# Design review: a minibinder against Arabidopsis La protein 2

The binder covered a mostly helical surface on the HTH La-type RNA-binding domain of La protein 2 from Arabidopsis thaliana, where aromatic side chains lay among charged and polar ones.

Target sequence: SSFNEETAKKLLTQVEFYFSDSNLPTDGFLNREVTKSKDGLVSLPLVCSFSRMRNLLGLGNINREDIPPRIVEEVANLLRTSDFLKVSNNGQRIGRGTKLSKPE

Starting design, a 90-residue minibinder: MSKLSKKEKEEIQDLVDKAIKDYLDGKAKESMKKILEVAKDPEKFDFLMNVFVERYVLSPSVNDDLKEIIKEIGLEKEFEKYKKEWLAKQ

This is the structural model for those sequences.
């Protein structure tokens, strides 16, 4: 990963939160993106364009289609280190590697 | 209690979610026009505002962008009213 250690940790934590048991079931926007996807994976450029991700990546108010492809690739490589997340082979989609836990 | 069909509710949710994605692409003008057209029907307006509030409160992925969309289409006053009522029920 080309990110410094602090930024890498923040990026990884942020994406794991989006897909976590504490967010994904109630995040209506992201949940619908996951549900409409055949394999449950969603666009990584979309995730990178979320406000908190743009801030962490230093991108400002950039449009999703203008995010440098190198940044998406570097985020994908970082996310591949997660025990929890699944990154598609081409690095363009992201989701959970495990099913949502049912509430107890 | 909404009188809208399940299909009508789904279409409104899809429209809101599409507008958010289009906004992230810098291309939301047409989606915003469609939202305003939906807003002319009182029952659809009521459901639309509830979807806005739900996404704002429960979708941290996109809540800031949704707030900007609501401002741009001129519905912020009604949105804040619905948000206040929603929070009071919690």
């Amino acid at each position: 990963s080309s990110f410094n250690e602090e930024t890498a940790k923040k990026l990884l934590t942020q994406v794991e939160f989006y897909f976590s048991d504490s967010n994904l079931p109630t995040d209506g926007f992201l949940n619908r993106e996951v549900t409409k996807s055949k394999d449950g994976l969603v666009s990584l450029p979309l995730v990178c364009s979320f406000s908190r991700m743009r801030n962490l990546l230093g991108l400002g108010n950039i449009n999703r289609e203008d995010i440098p492809p190198r940044i998406v690739e570097e985020v994908a490589n970082l996310l591949r280190t997660s025990d929890f997340l699944k990154v598609s082979n081409n690095g363009q989609r992201i989701g959970r590697g495990t099913k949502l836990s049912k509430p107890e | 209690m909404s009188k809208l069909s399940k299909k009508e509710k789904e279409e409104i949710q899809d429209l809101v979610d599409k507008a958010i994605k289009d906004y992230l692409d810098g291309k939301a003008k047409e989606s915003m026009k469609k939202i305003l057209e939906v807003a002319k029907d009182p029952e659809k307006f009521d459901f639309l505002m509830n979807v806005f509030v739900e996404r704002y409160v429960l979708s941290p992925s996109v809540n800031d962008d949704l707030k900007e969309i609501i401002k741009e289409i001129g519905l912020e006053k009604e949105f804040e009213k619905y948000k206040k009522e929603w929070l009071a029920k919690q």

All structures and outcomes here were computed, with no affinity measurements behind them. Each mutant was compared with the template, meaning the best design up to that point.

## 1. Glutamine 13 to glutamate, isoleucine 20 to methionine

Against the template, this pair in the binder's first helix was predicted to be probably weaker and was dropped. Met20 lay against target Phe29 as isoleucine had, while Glu13 lost a glancing contact with target Arg32. Binder Ser59 lost its hydrogen bond to the target's Phe29 backbone, although binder Glu68 gained contacts with target Ser51 and Arg54. Neither substitution could be blamed separately.

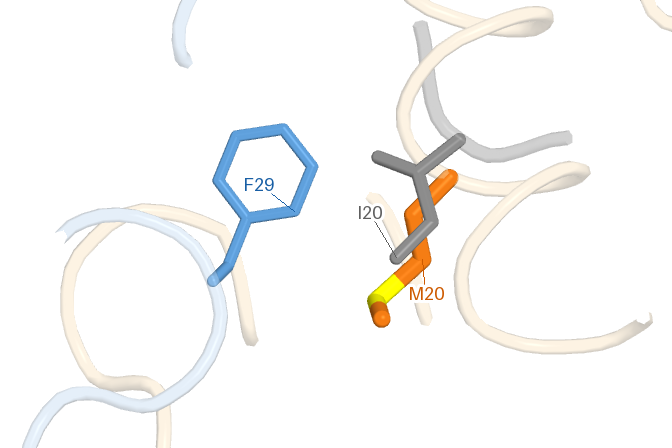
Isoleucine 20 to methionine beside target Phe29, with the old side chain gray, the new one orange and the target blue. Dashes in these pictures mark polar contacts in a single prediction; only those that persist from model to model count as bonds in the text.

## 2. Valine 62 to alanine

Modelled engagement of the target persisted about unchanged, and valine stayed. In the binder's interface loop, Val62 had touched target Phe29 and Phe50, whereas alanine reached only Phe29. Binder Ser61 also lost contact with target Tyr18, so some loss of packing appeared tolerable here.

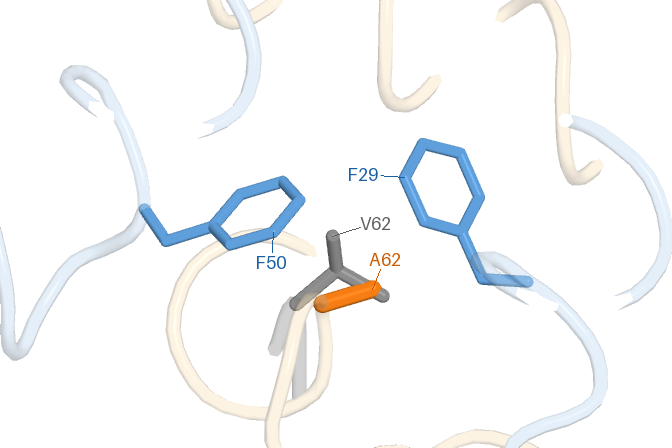
Valine 62 to alanine, with target Phe29 and Phe50.

## 3. Aspartate 17 to leucine

Relative to the template, predicted binding held level, and the substitution was not kept. Leucine preserved this first-helix position's contact with target Phe29 and rested against target Arg32 in place of a salt bridge. The new packing may have offset the lost charge pair.

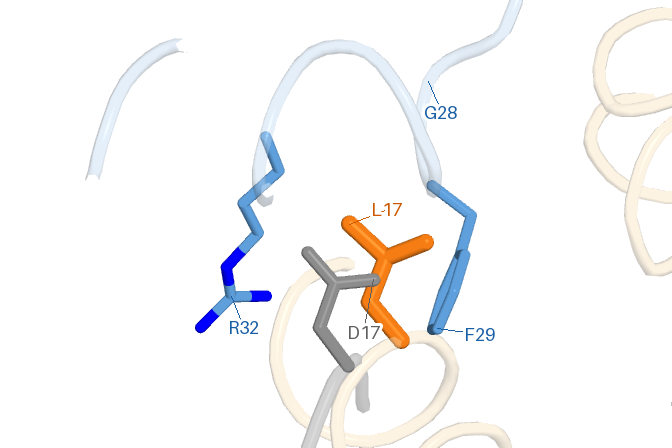
Aspartate 17 to leucine, with target Gly28, Phe29 and Arg32.

## 4. Lysine 21 to histidine, serine 59 to arginine, valine 62 to tryptophan

Computed binding strength was far lower than the template's, and the mutant was discarded. Lys21 had paired with target Glu33, Ser59 had hydrogen-bonded to target Asp27 and the backbone just beyond it, and Val62 had met target Phe29 and Phe50. The mutant could not be placed reliably, leaving its contacts unknown. Crowding by two bulky loop residues was one possible cause.

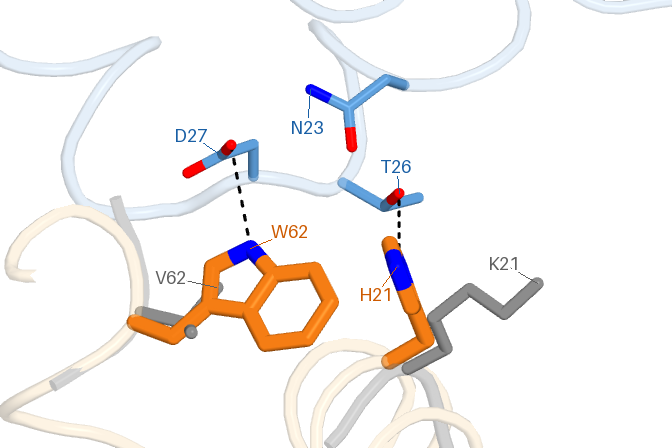
Lysine 21 to histidine and valine 62 to tryptophan, with the old binder overlaid on the new pose and target Asn23, Thr26 and Asp27 drawn.

## 5. Lysine 27 to tyrosine

With this substitution in the sequence, expected affinity was probably lower, so lysine remained. From the loop after the first helix, Lys27 had formed a salt bridge with target Glu65, to which tyrosine offered only a hydrogen bond. The lost attraction may have outweighed contacts gained at binder Gln13, Leu58 and Ser59.

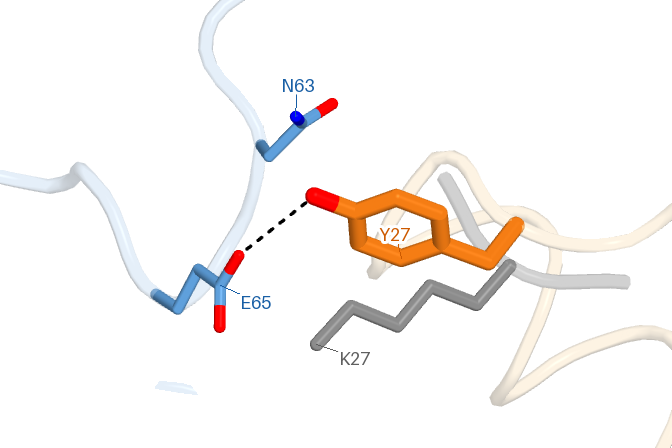
Lysine 27 to tyrosine, with target Asn63 and Glu65.

## 6. Proline 60 to histidine

This mutant was predicted to bind more strongly than the template and replaced it. In the interface loop, histidine kept proline's contact with target Phe17, reached target Asn23, and hydrogen-bonded through its backbone to target Asp27. Binder Leu58 also met target Thr26. Proline has no backbone amide hydrogen to donate, so supplying one plausibly helped.

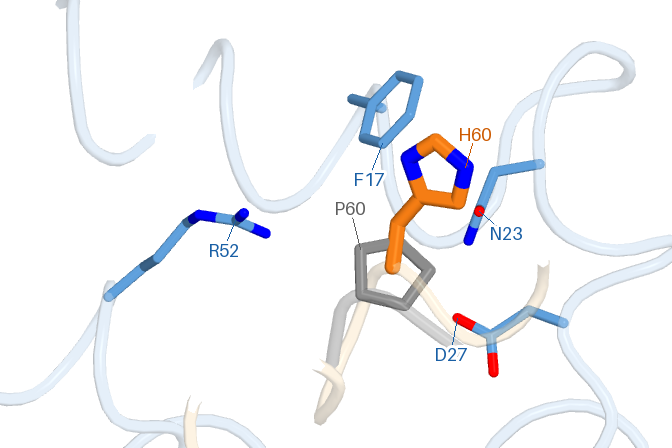
Proline 60 to histidine, with target Phe17, Asn23, Asp27 and Arg52.

## 7. Aspartate 17 to leucine, lysine 21 to tyrosine, histidine 60 to alanine

Predicted engagement stayed much the same, and none of these was carried forward. Leu17 again exchanged a salt bridge for packing, while Tyr21 replaced the salt bridge to target Glu33 with hydrogen bonds to target Arg32 and Glu33. Ala60 lost target Asn23 but made backbone hydrogen bonds to target Asp27 and Arg52. This suggested that the histidine ring was dispensable, though the other substitutions could have masked a cost.

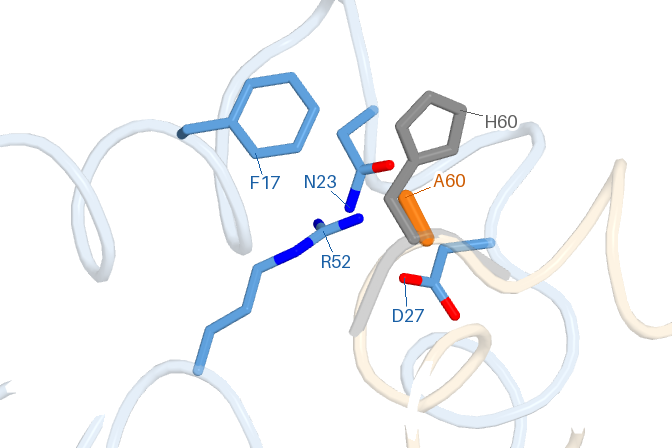
Histidine 60 to alanine, with target Phe17, Asn23, Asp27 and Arg52.

## 8. Serine 59 to asparagine, serine 61 to aspartate

Modelled binding deteriorated sharply relative to the template, and both serines were retained. Ser59 had hydrogen-bonded to the target's Gly28 backbone, while Ser61 had nestled against target Tyr18 and Phe50 and bonded to target Asp27. No dependable arrangement emerged for the mutant. An aspartate in Ser61's place would likely repel that acidic partner, but it was not tested alone.

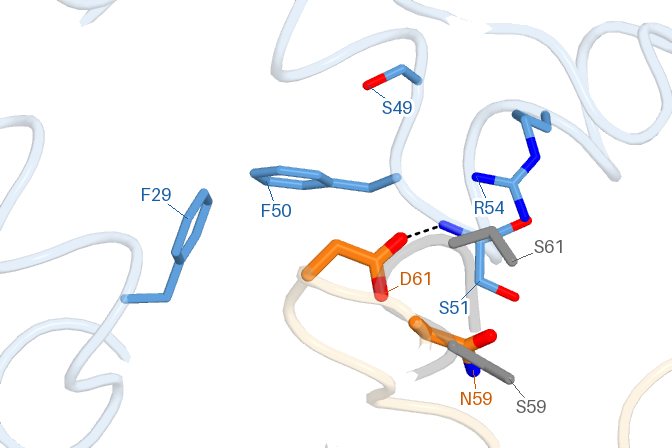
Serine 61 to aspartate and serine 59 to asparagine, with the old binder overlaid on the new pose and target Phe29, Ser49, Phe50, Ser51 and Arg54 drawn.

## 9. Aspartate 17 to tryptophan, leucine 24 to aspartate, serine 61 to tryptophan

Predicted binding strength fell far below the template's, and the mutant was set aside. Asp17 had paired with target Arg32, Leu24 had lain against target Phe29 and Phe50, and Ser61 had bonded to target Asp27. The new complex was too uncertain to assign contacts. Charge against the aromatic patch or excess bulk in the loop could each have contributed.

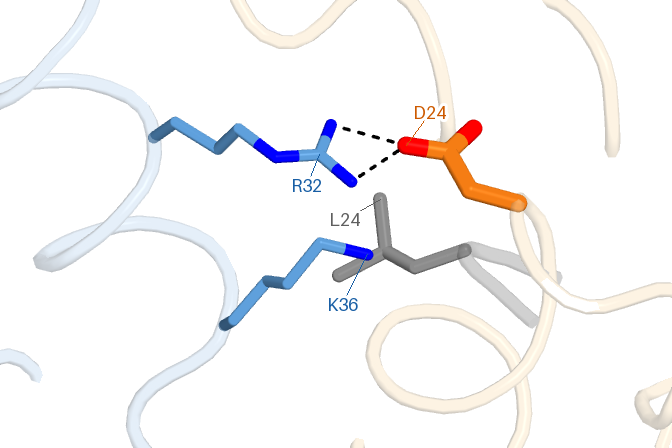
Leucine 24 to aspartate, with the old binder overlaid on the new pose and target Arg32 and Lys36 drawn.

## 10. Leucine 24 to phenylalanine

Once phenylalanine was in place, computed affinity was higher, and this mutant became the template. Near the end of the first helix, the ring kept leucine's contacts with target Phe29 and Phe50 and extended to target Leu46 and Ser49. Its backbone hydrogen bond moved from target Arg54 to Arg64, and binder Asp65 paired with Arg54. The larger side chain probably covered this mostly nonpolar patch more fully.

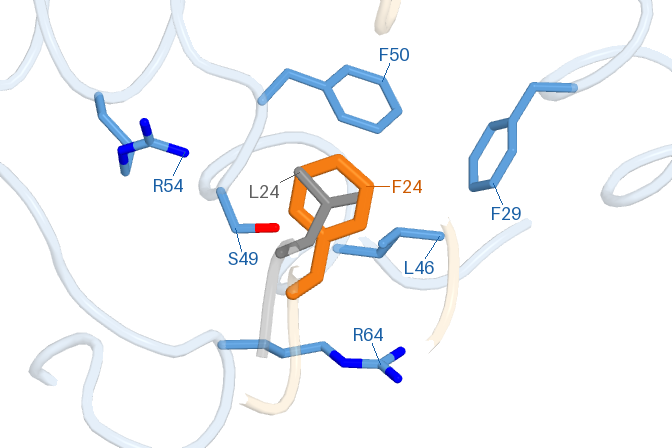
Leucine 24 to phenylalanine, with target Phe29, Leu46, Ser49, Phe50, Arg54 and Arg64.

## 11. Arginine 55 to tyrosine, histidine 60 to proline, glutamate 68 to lysine

Against the template, predicted binding was stronger, and all three were carried forward. In the third helix, Arg55 had held a positive charge near target Arg32, whereas tyrosine settled against target Gly28 and Phe29. Binder Glu10 and Asp14 gained salt bridges to that target arginine. Pro60 gave up histidine's backbone hydrogen bonds, and position 68 made no lasting target contact before or after. Relief of repulsion was a plausible explanation, though no mutant isolated it.

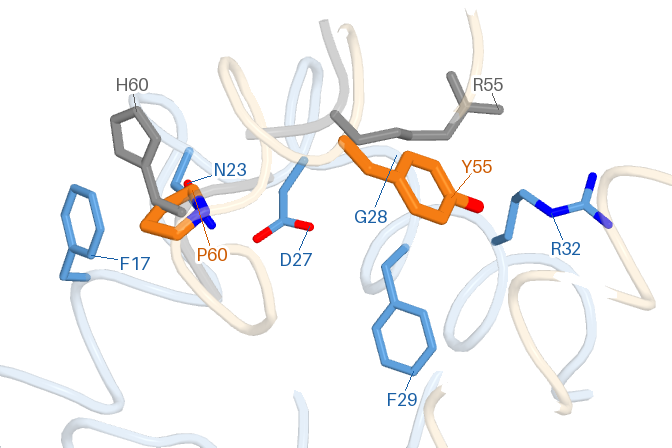
Histidine 60 to proline and arginine 55 to tyrosine, with target Phe17, Asn23, Asp27, Gly28, Phe29 and Arg32.

## 12. Serine 59 to tyrosine

Computed engagement was essentially unchanged, and serine stayed. Tyrosine spread across target Thr26 through Phe29 but forfeited serine's hydrogen bonds, while binder Glu10 and Asp14 lost their salt bridges. Packing apparently compensated, indicating that this loop position could accept at least one bulky side chain.

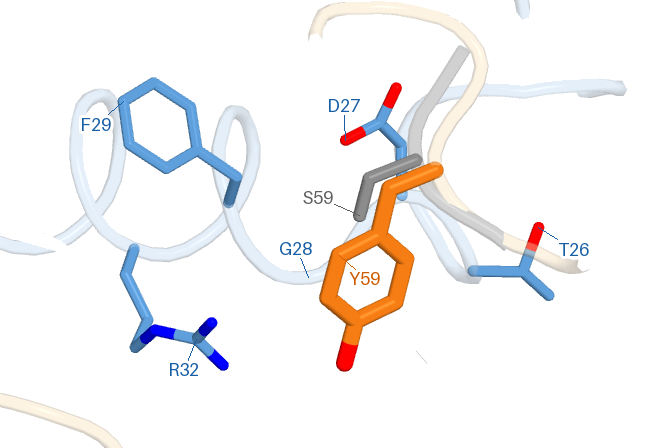
Serine 59 to tyrosine, with target Thr26, Asp27, Gly28, Phe29 and Arg32.

## 13. Valine 51 to isoleucine, proline 60 to histidine

Predicted binding improved slightly relative to the template, and both substitutions were kept. His60 restored the backbone hydrogen bond to target Asp27, and binder Asp65 gained hydrogen bonds to target Ser51. Binder position 51, in the third helix, had no persistent target contact with either side chain, though an indirect contribution remained possible.

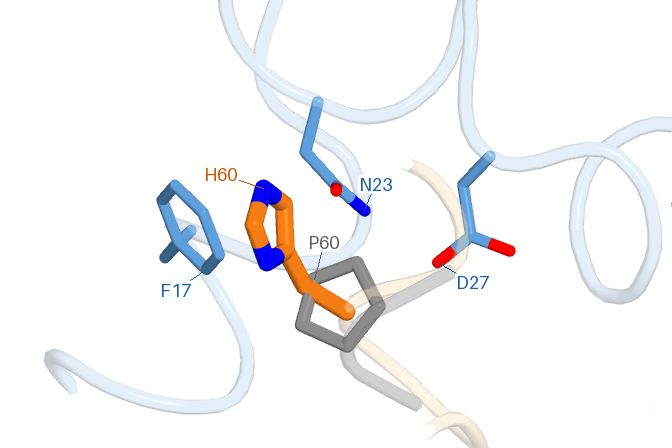
Proline 60 to histidine, with target Phe17, Asn23 and Asp27.

## 14. Glutamine 13 to isoleucine, histidine 60 to proline

With both in the sequence, expected affinity was about the same, and the template stood. Ile13 touched target Arg32 as glutamine had. Pro60 lost the backbone bond to target Asp27 and binder Asp65 released target Ser51, while binder Glu10 and Asp17 gained salt bridges to target Arg32 and Lys36, respectively. These changes may have balanced, suggesting that histidine's advantage depended on context.

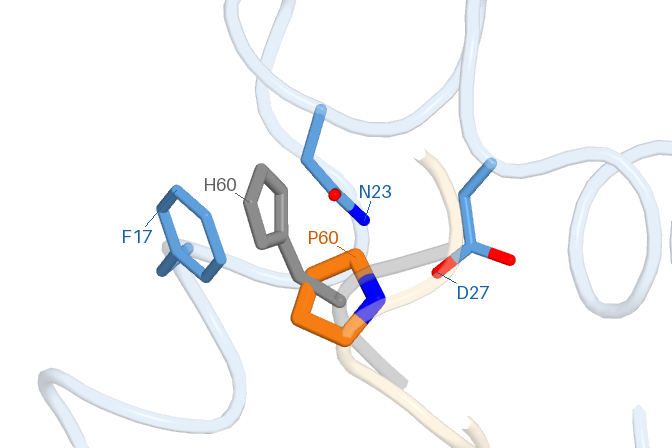
Histidine 60 to proline, with target Phe17, Asn23 and Asp27.

## What the predictions favored

The best design was mutant 13, predicted to bind far better than the starting design. It carried leucine 24 to phenylalanine, valine 51 to isoleucine, arginine 55 to tyrosine and proline 60 to histidine.

Final sequence: MSKLSKKEKEEIQDLVDKAIKDYFDGKAKESMKKILEVAKDPEKFDFLMNIFVEYYVLSHSVNDDLKKIIKEIGLEKEFEKYKKEWLAKQ

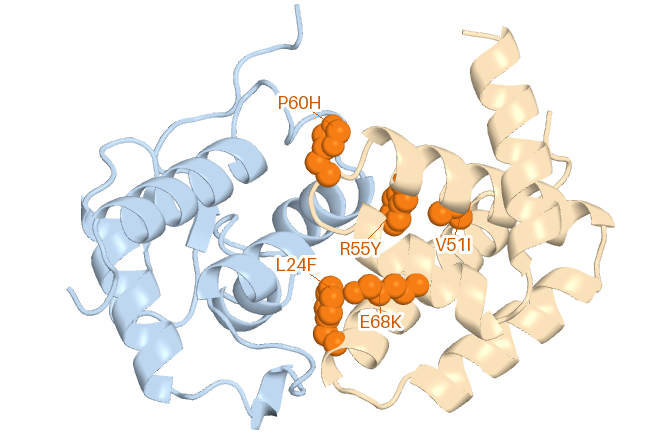
The whole final complex, with the target pale blue, the binder pale orange and side chains that differ from the start as orange spheres.

The predictions favored nonpolar cover for target Phe29 and Phe50, supplied by binder Ile20, Phe24, Tyr55 and Val62. An aromatic ring at position 24 had direct support, while tyrosine at 55 was supported only in combination. In the binder's loop, they favored a small hydrogen-bonding serine at 61 and, less consistently, a residue at 60 whose backbone could bond to target Asp27. Position 59 accepted serine or tyrosine, and 62 valine or alanine.

Around this center, binder Asp14, Asp17 and Asp25 met the target's Arg32, Lys36 and Arg64, and binder Lys21 met target Glu33, although 17 and 21 tolerated uncharged replacements. Lysine was probably preferable to tyrosine at binder position 27. On the evidence of combined substitutions only, the features to avoid in a binder were positive charge at 55, aspartate at 24 or 61, tryptophan at 61 or 62, and several simultaneous enlargements of the interface loop.